User: The target is a Maf-like protein from Neoptera.
Target sequence: MGYPSHGDFAIATALNKVLEVDARLSHESVKPDIIIGADTVVSLDGRVFGKPRDEEEAFKHLQALSGQQHTVFTGVVVKTPTNISKFYERTKVFMAKMDQRTIQAYIATKEPMDKAGAYGIQGFGGSIIEKIDGDYFTVMGLPLHSLCKHLLNLLK
Starting binder: MSEKEIKLLMALYRYFKKAIDIYYKLLEENGEEGLPDLFFREMEKYNESDDDEDSNDPAFQKVKRLFKYLPLVLNQ
No one has measured binding here; the structures and the effects of every edit are a prediction model's output. The first round changes three binder residues: Leu12 to Ile, Arg65 to Lys and Asn75 to Asp. Leu12, in helix 1, sits against the target's Cys148, Leu151, Leu152 and Leu155. Arg65, in helix 3, is only near the target's Asp33, and Asn75, in the C-terminal loop, is loosely placed by Lys17, Ala38, Lys51 and Asp114. How does this variant bind compared with the starting design?

Expert: It is predicted to bind more weakly, so the starting design remains the current lead. Ile12 keeps all four of Leu12's contacts and Lys65 stays near Asp33. Asp75 gains a backbone hydrogen bond with the target's Ala38 but lies close to Asp39, another negative charge. That repulsion may contribute, though three edits came together and none can be singled out.

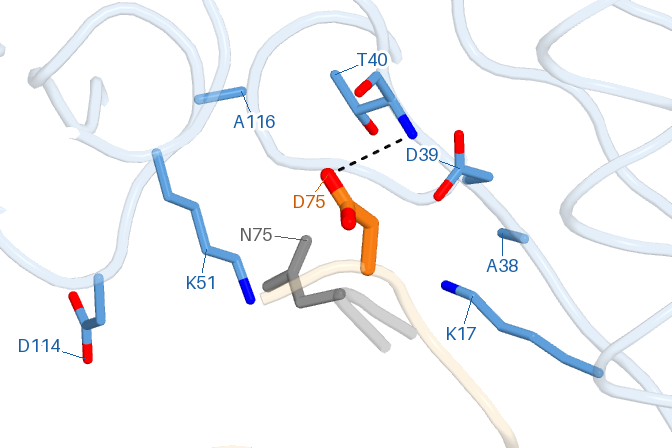
Binder Asn75 to Asp, with the old side chain in gray, the new one in orange and target residues, including Ala38 and Asp39, in blue. Each close-up shows one of several predicted models, with close polar atoms joined by dashes; the text goes by what most predictions agree on, which may be fewer bonds.

User: Next, Val73 to Ala alone. Val73 is in the C-terminal loop, where its side chain touches the target's Lys17 and Val21 and its backbone hydrogen-bonds with Ile36 and Ala38. Does the edit strengthen binding?

Expert: No, predicted binding stays about the same, and Val73 is kept. Ala73 retains the backbone bond with Ala38 but loses the one with Ile36, along with the side-chain contacts. The contacts alone don't explain why so much can go at so little cost.

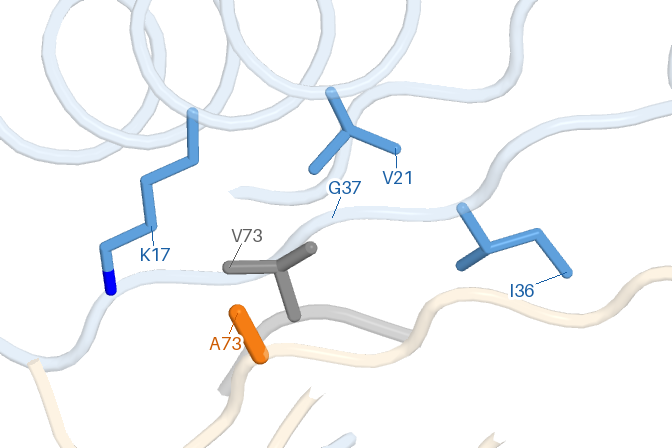
Binder Val73 to Ala, beside the target's Lys17, Val21 and Ile36.

User: Now Leu66 to Met, in helix 3. Leu66 rests against the target's Leu155. Which ranks higher, this variant or the current lead?

Expert: Neither; the two are predicted to be equivalent, so Leu66 stays. Met66 still meets Leu155. Both side chains are nonpolar and similar in size, which probably explains why the swap matters little.

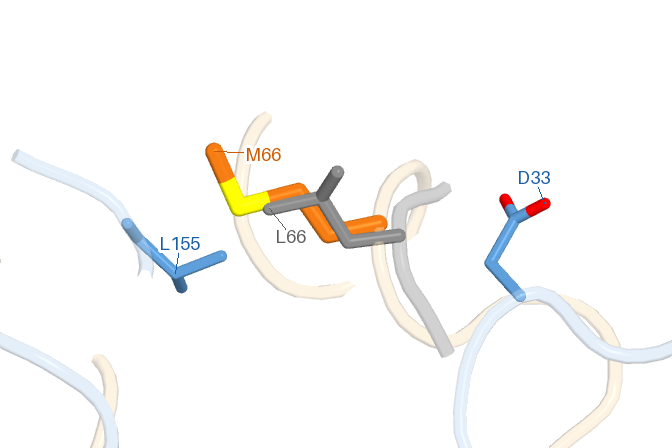
Binder Leu66 to Met, near the target's Asp33 and Leu155.

User: Phe16 to Trp is the next edit. Phe16 sits in the middle of helix 1, against the target's Ile36, Leu147 and Leu151. Does Trp compromise recognition?

Expert: Yes, recognition is predicted to be weaker, and Phe16 stays. Trp16 keeps all three contacts and adds Leu142, so a contact list would not have foretold this. One possible reason is size: the larger ring system may fit this site less comfortably.

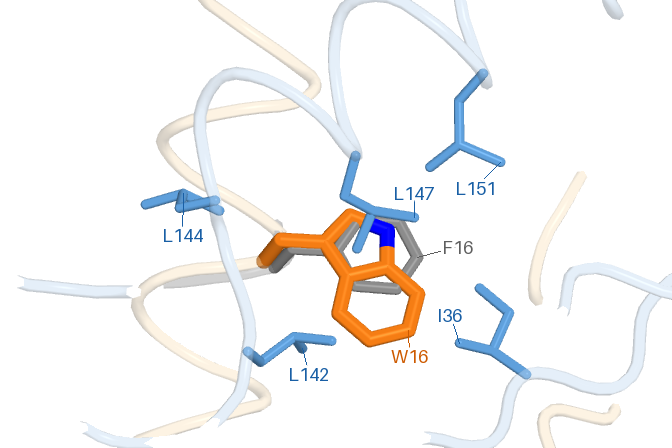
Binder Phe16 to Trp, among the target's Ile36, Leu142, Leu147 and Leu151.

User: Leu74 to Tyr comes next. Leu74, in the C-terminal loop, makes a nonpolar contact with the target's Leu142. How does the Tyr74 variant compare with the current lead?

Expert: It is predicted to bind far more weakly, so Leu74 stays. Tyr74 lies against the target's Gly141 and no longer meets Leu142. A bulky aromatic ring with a polar hydroxyl seems a poor replacement for a compact leucine here.

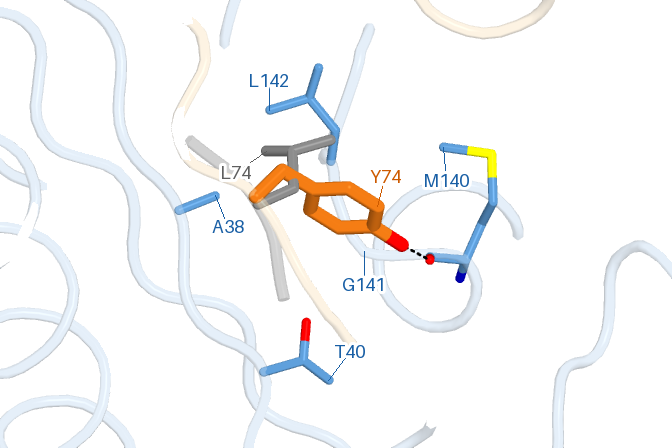
Binder Leu74 to Tyr, near the target's Met140, Gly141 and Leu142.

User: Then Asp37 to Gln, in helix 2. Asp37 forms a salt bridge with the target's Arg24. Does Gln strengthen binding?

Expert: No, the model expects about the same binding, and Asp37 is kept. Gln37 is uncharged, so the salt bridge disappears and only a loose approach to Arg24 remains. This salt bridge, at least in this setting, seems to contribute little.

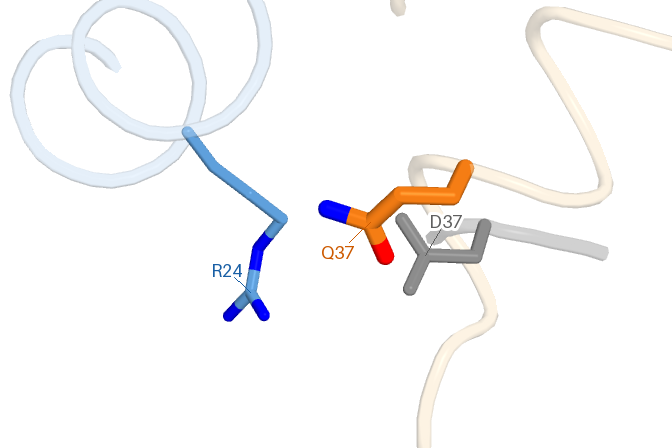
Binder Asp37 to Gln, facing the target's Arg24.

User: Now Leu9 to Phe, near the start of helix 1. Leu9 lies against the target's Cys148, Lys149 and Leu152. Which is stronger, the variant or the current lead?

Expert: The variant is predicted to be stronger, and it becomes the current lead, carrying Phe9 forward. Phe9 touches the same three target residues as Leu9 did. Its larger aromatic side chain may simply cover more of that surface.

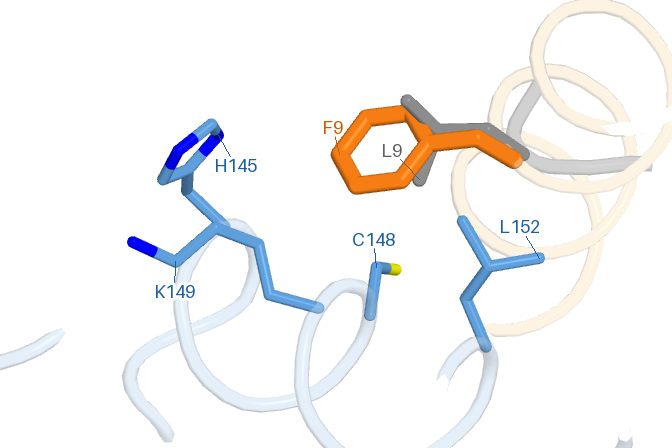
Binder Leu9 to Phe, over the target's Cys148, Lys149 and Leu152.

User: With Phe9 in place, three edits arrive together: Ile20 to Val, Tyr24 to Phe and Leu74 to Lys. In helix 1, Ile20 touches the target's Met140, Leu142 and Leu144, while Tyr24 sits against Gln122 and Met140 and its side chain hydrogen-bonds to Met140's backbone. Leu74, in the loop, meets Leu142. Is recognition compromised?

Expert: No, recognition is predicted to be about unchanged, and none of the three is adopted. Val20 loses Leu144, Phe24 keeps its neighbors but lacks the hydroxyl for the hydrogen bond, and Lys74 makes only loose contact. Small gains elsewhere, such as Asn75 against the target's Lys17 and Asp39, might offset those losses.

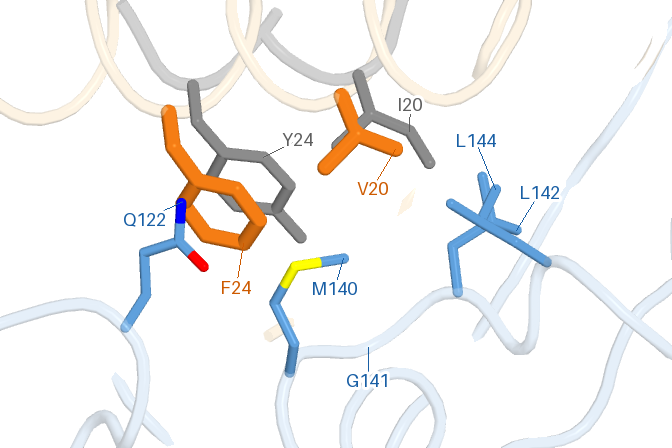
Binder Ile20 to Val and Tyr24 to Phe, near the target's Gln122, Met140, Leu142 and Leu144.

User: Another set of three, all in helix 1: Tyr13 to Pro, Lys17 to Leu and Leu27 to Met. Tyr13 touches the target's Leu144 and Cys148, Lys17 touches Phe137 and Leu144, and Leu27 is just within reach of Asp114. How does this variant bind compared with the current lead?

Expert: Far more weakly, according to the prediction, so all three original residues stay. Pro13 and Leu17 keep their contacts, and Met27 gains a firmer one with Asp114, but Leu12 loses Leu152 and Leu155. Proline tends to disrupt a helix, which could disturb its neighbors, although the edits were not separated.

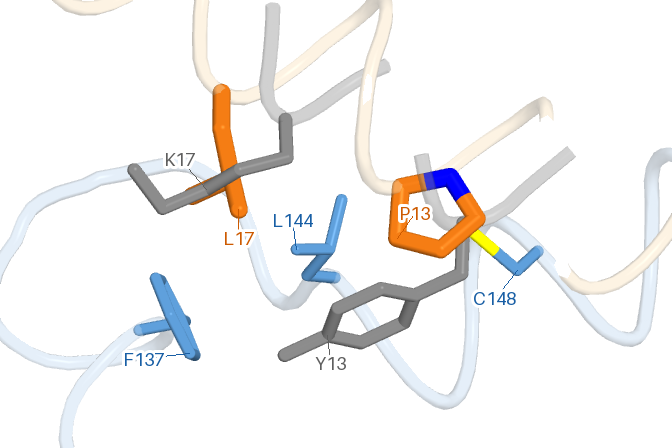
Binder Tyr13 to Pro and Lys17 to Leu, beside the target's Phe137, Leu144 and Cys148.

User: Next come Phe9 to His, Tyr24 to Thr and Glu32 to Lys. Phe9 covers the target's Cys148, Lys149 and Leu152. Tyr24 contacts Gln122 and Met140, with a hydrogen bond to Met140's backbone. Glu32, in the loop after helix 1, forms a salt bridge with Lys51, though Asp114 is also close. Does the set strengthen binding?

Expert: No, binding is predicted to get weaker, and the current lead is unchanged. His9 keeps only Cys148, Thr24 hydrogen-bonds to Gln122 instead, and Lys32 now faces the target's Lys51 with a matching positive charge. Lost nonpolar contact and charge repulsion both fit the result, but their shares are unknown.

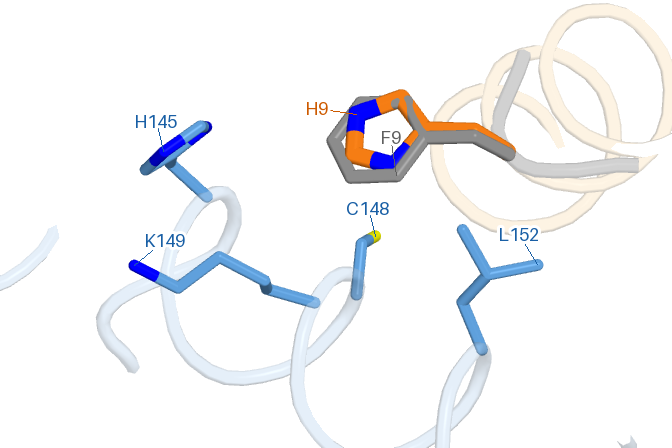
Binder Phe9 to His, near the target's Cys148, Lys149 and Leu152.

User: Phe16 to Trp returns, now with Glu32 to Ala and Leu74 to Met. Phe16 still touches the target's Ile36, Leu147 and Leu151, Glu32 pairs with Lys51, and Leu74 meets Leu142. Which ranks higher, the variant or the current lead?

Expert: The current lead is predicted to bind more strongly, so it stands. Trp16 again adds Leu142, Ala32 cannot form the salt bridge, and Met74 touches both Gly141 and Leu142. Trp16 was also predicted to be weaker on its own, so it may account for part of the loss here.

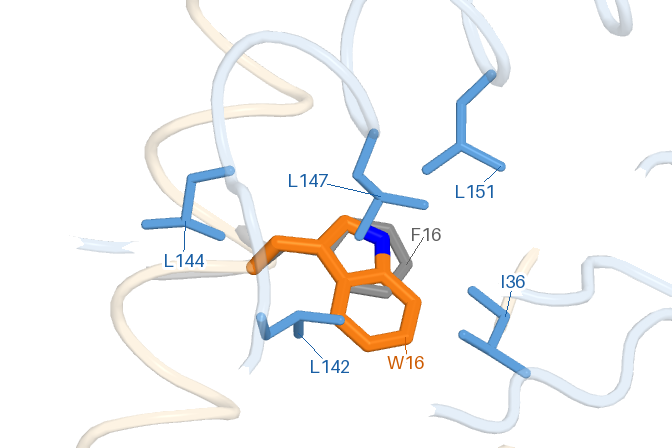
Binder Phe16 to Trp in the Phe9 background, with the target's Ile36, Leu142, Leu147 and Leu151.

User: The following set is Leu12 to Met, Phe67 to Glu and Asn75 to Tyr. Leu12 touches the target's Cys148, Leu151, Leu152 and Leu155. Phe67, in the loop after helix 3, sits against Ile34 and Leu151, and Asn75 hovers near Lys17, Ala38, Asp39 and Thr40. Is recognition compromised?

Expert: Yes, severely, by the model's estimate, and none of the edits is kept. The predicted placement is too uncertain for any new contacts to be read. Putting a charged glutamate where Phe67 met nonpolar residues is a plausible cause, but the other two edits cannot be ruled out.

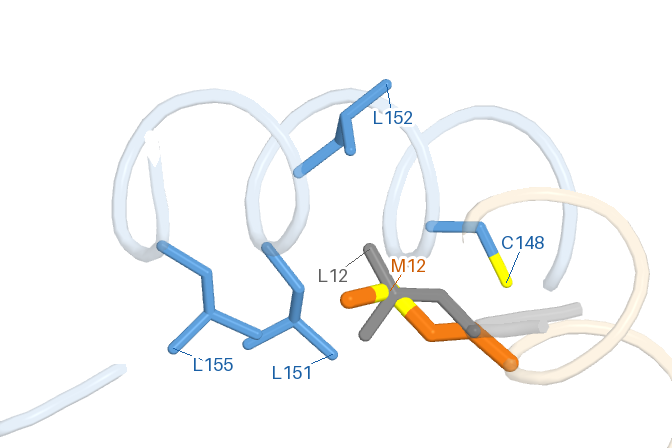
Binder Leu12 to Met, near the target's Cys148, Leu151, Leu152 and Leu155.

User: Now Leu8 to Ser, Asp37 to Tyr and Val73 to Glu. Leu8, in helix 1, rests on the target's Leu152; Asp37 pairs with Arg24; Val73 touches Lys17 and Val21 and makes backbone bonds with Ile36 and Ala38. How does the variant compare with the current lead?

Expert: It is predicted to bind more weakly, and the current lead holds. Ser8 is left with only a slight contact to Leu152, Tyr37 has no steady partner on the target, and Glu73 keeps all of Val73's contacts. Swapping nonpolar Leu8 for small, polar serine may be part of the cost, but the set doesn't isolate it.

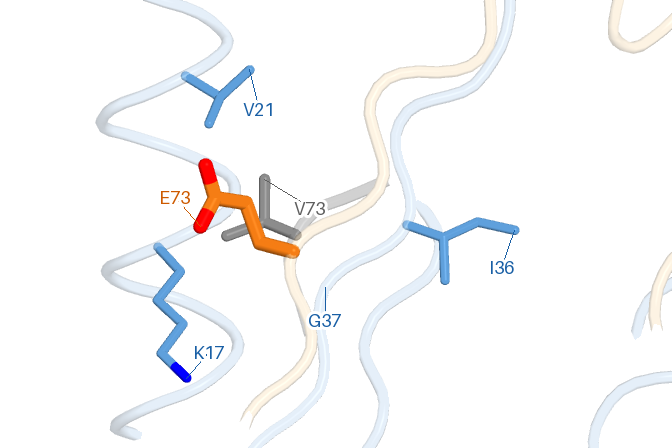
Binder Val73 to Glu, beside the target's Lys17, Val21 and Ile36.

User: Next are Asp37 to Glu and Phe40 to Met, both in helix 2, with Gln76 to Asn at the C-terminus. Asp37 pairs with the target's Arg24, Phe40 has no steady contact with the target, and Gln76 is loosely near Lys51 and Asp114. Does this set strengthen binding?

Expert: Yes, and by a large margin in the prediction, so all three edits join Phe9 in the current lead. Glu37 keeps the salt bridge despite the target's Glu28 nearby, Met40 now touches Leu25 and Val30, and Asn76 remains loosely placed. Elsewhere, the backbones of Lys68 and Tyr69 gain hydrogen bonds with Asp33. Met40's new nonpolar contacts may help, but the credit can't be divided.

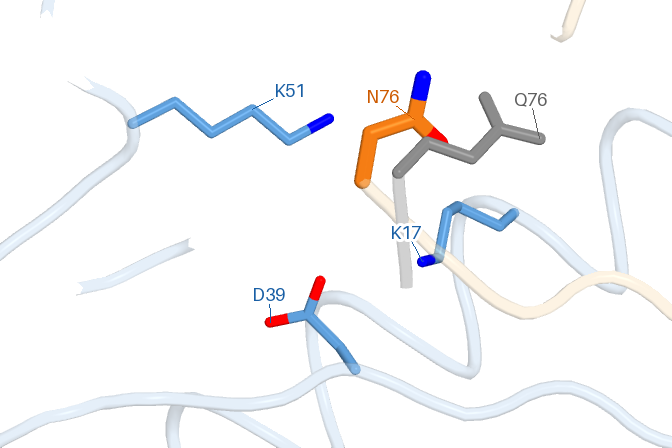
Binder Gln76 to Asn, near the target's Lys17, Asp39 and Lys51.

User: From that design, Glu5 to Asp. Glu5 is near the start of helix 1 and has only a slight contact with the target's Leu152. Which ranks higher?

Expert: Neither; they are predicted to be about equal, and Glu5 stays. Asp5 forms a salt bridge with the target's Lys156, while Tyr24 loses its contact with Met140. The new charge pair may add little, or the loss may cancel it.

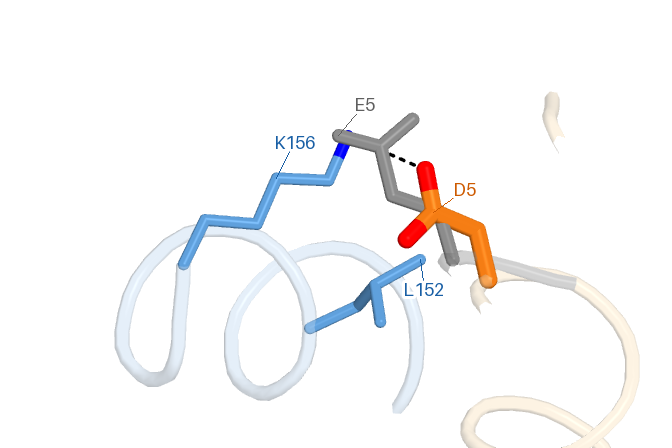
Binder Glu5 to Asp, near the target's Leu152 and Lys156.

User: Then Glu37 to Arg, Lys68 to Tyr and Tyr69 to Phe. Glu37 pairs with the target's Arg24. Lys68 and Tyr69, in the loop after helix 3, both make backbone hydrogen bonds with Asp33, and Tyr69 also touches Pro32. Is recognition compromised?

Expert: Yes, binding is predicted to be weaker, and the current lead keeps its residues. Arg37 pairs with the target's Glu28 instead of Arg24, while Tyr68 and Phe69 preserve the contacts of the residues they replace. Placing a positive charge near Arg24 may be unfavorable, but the three edits were not tested apart.

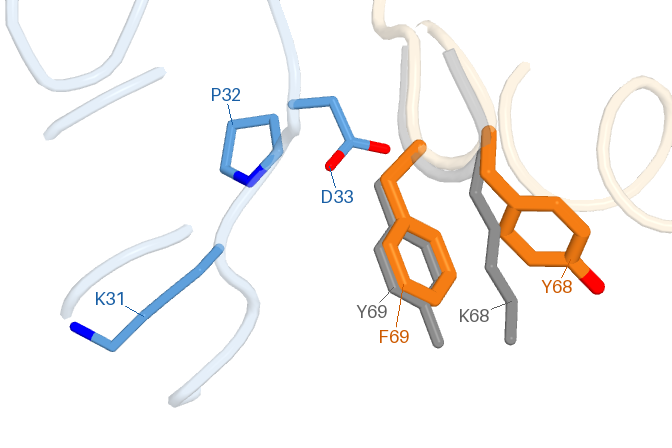
Binder Lys68 to Tyr and Tyr69 to Phe, near the target's Lys31, Pro32 and Asp33.

User: Which design comes out best overall?

Expert: The one carrying Leu9 to Phe, Asp37 to Glu, Phe40 to Met and Gln76 to Asn. It is predicted to bind far more strongly than the starting design.
Final binder: MSEKEIKLFMALYRYFKKAIDIYYKLLEENGEEGLPELFMREMEKYNESDDDEDSNDPAFQKVKRLFKYLPLVLNN

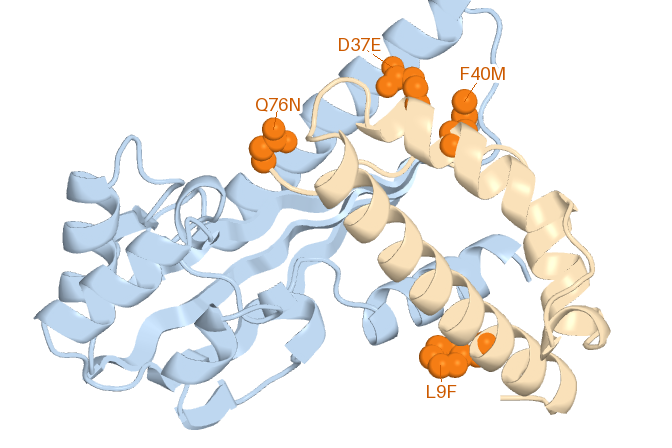
The whole final complex, with the target in pale blue, the binder in pale orange and the side chains changed from the start as orange spheres.

User: So what does this target want from a binder?

Expert: The predictions favor a nonpolar face on helix 1. Leu8, Phe9, Leu12, Phe16 and Ile20 lie along the target's Met140 to Leu155 stretch, with Phe16 also reaching Ile36. Phe is favored over Leu at position 9, and over Trp at position 16. Polar replacements at 8 and 9 appeared only in weaker sets, as did both changes at Leu12. Proline at 13 is best avoided, given the large loss in the set that contained it.

The segment from Phe67 to Val73 contributes nonpolar side chains and backbone hydrogen bonds along the target's Asp33 to Ala38. Val73's side chain looks replaceable, since Ala does about as well, and Met can stand in for Leu66. At 74, the clear warning is against Tyr; Lys was tolerated within a set.

In helix 2, Met40 beside the target's Leu25 and Val30 is promising but unproven on its own. At 37, an acidic residue suits Arg24, yet Gln matched Asp, so the charge pair is not essential in every setting; Arg and Tyr appeared only in weaker sets. Glu32 suits Lys51, and replacing it with Lys or Ala also coincided with weaker predictions. Above all, counting contacts is not enough: Trp16 gained one and was still predicted to bind less well.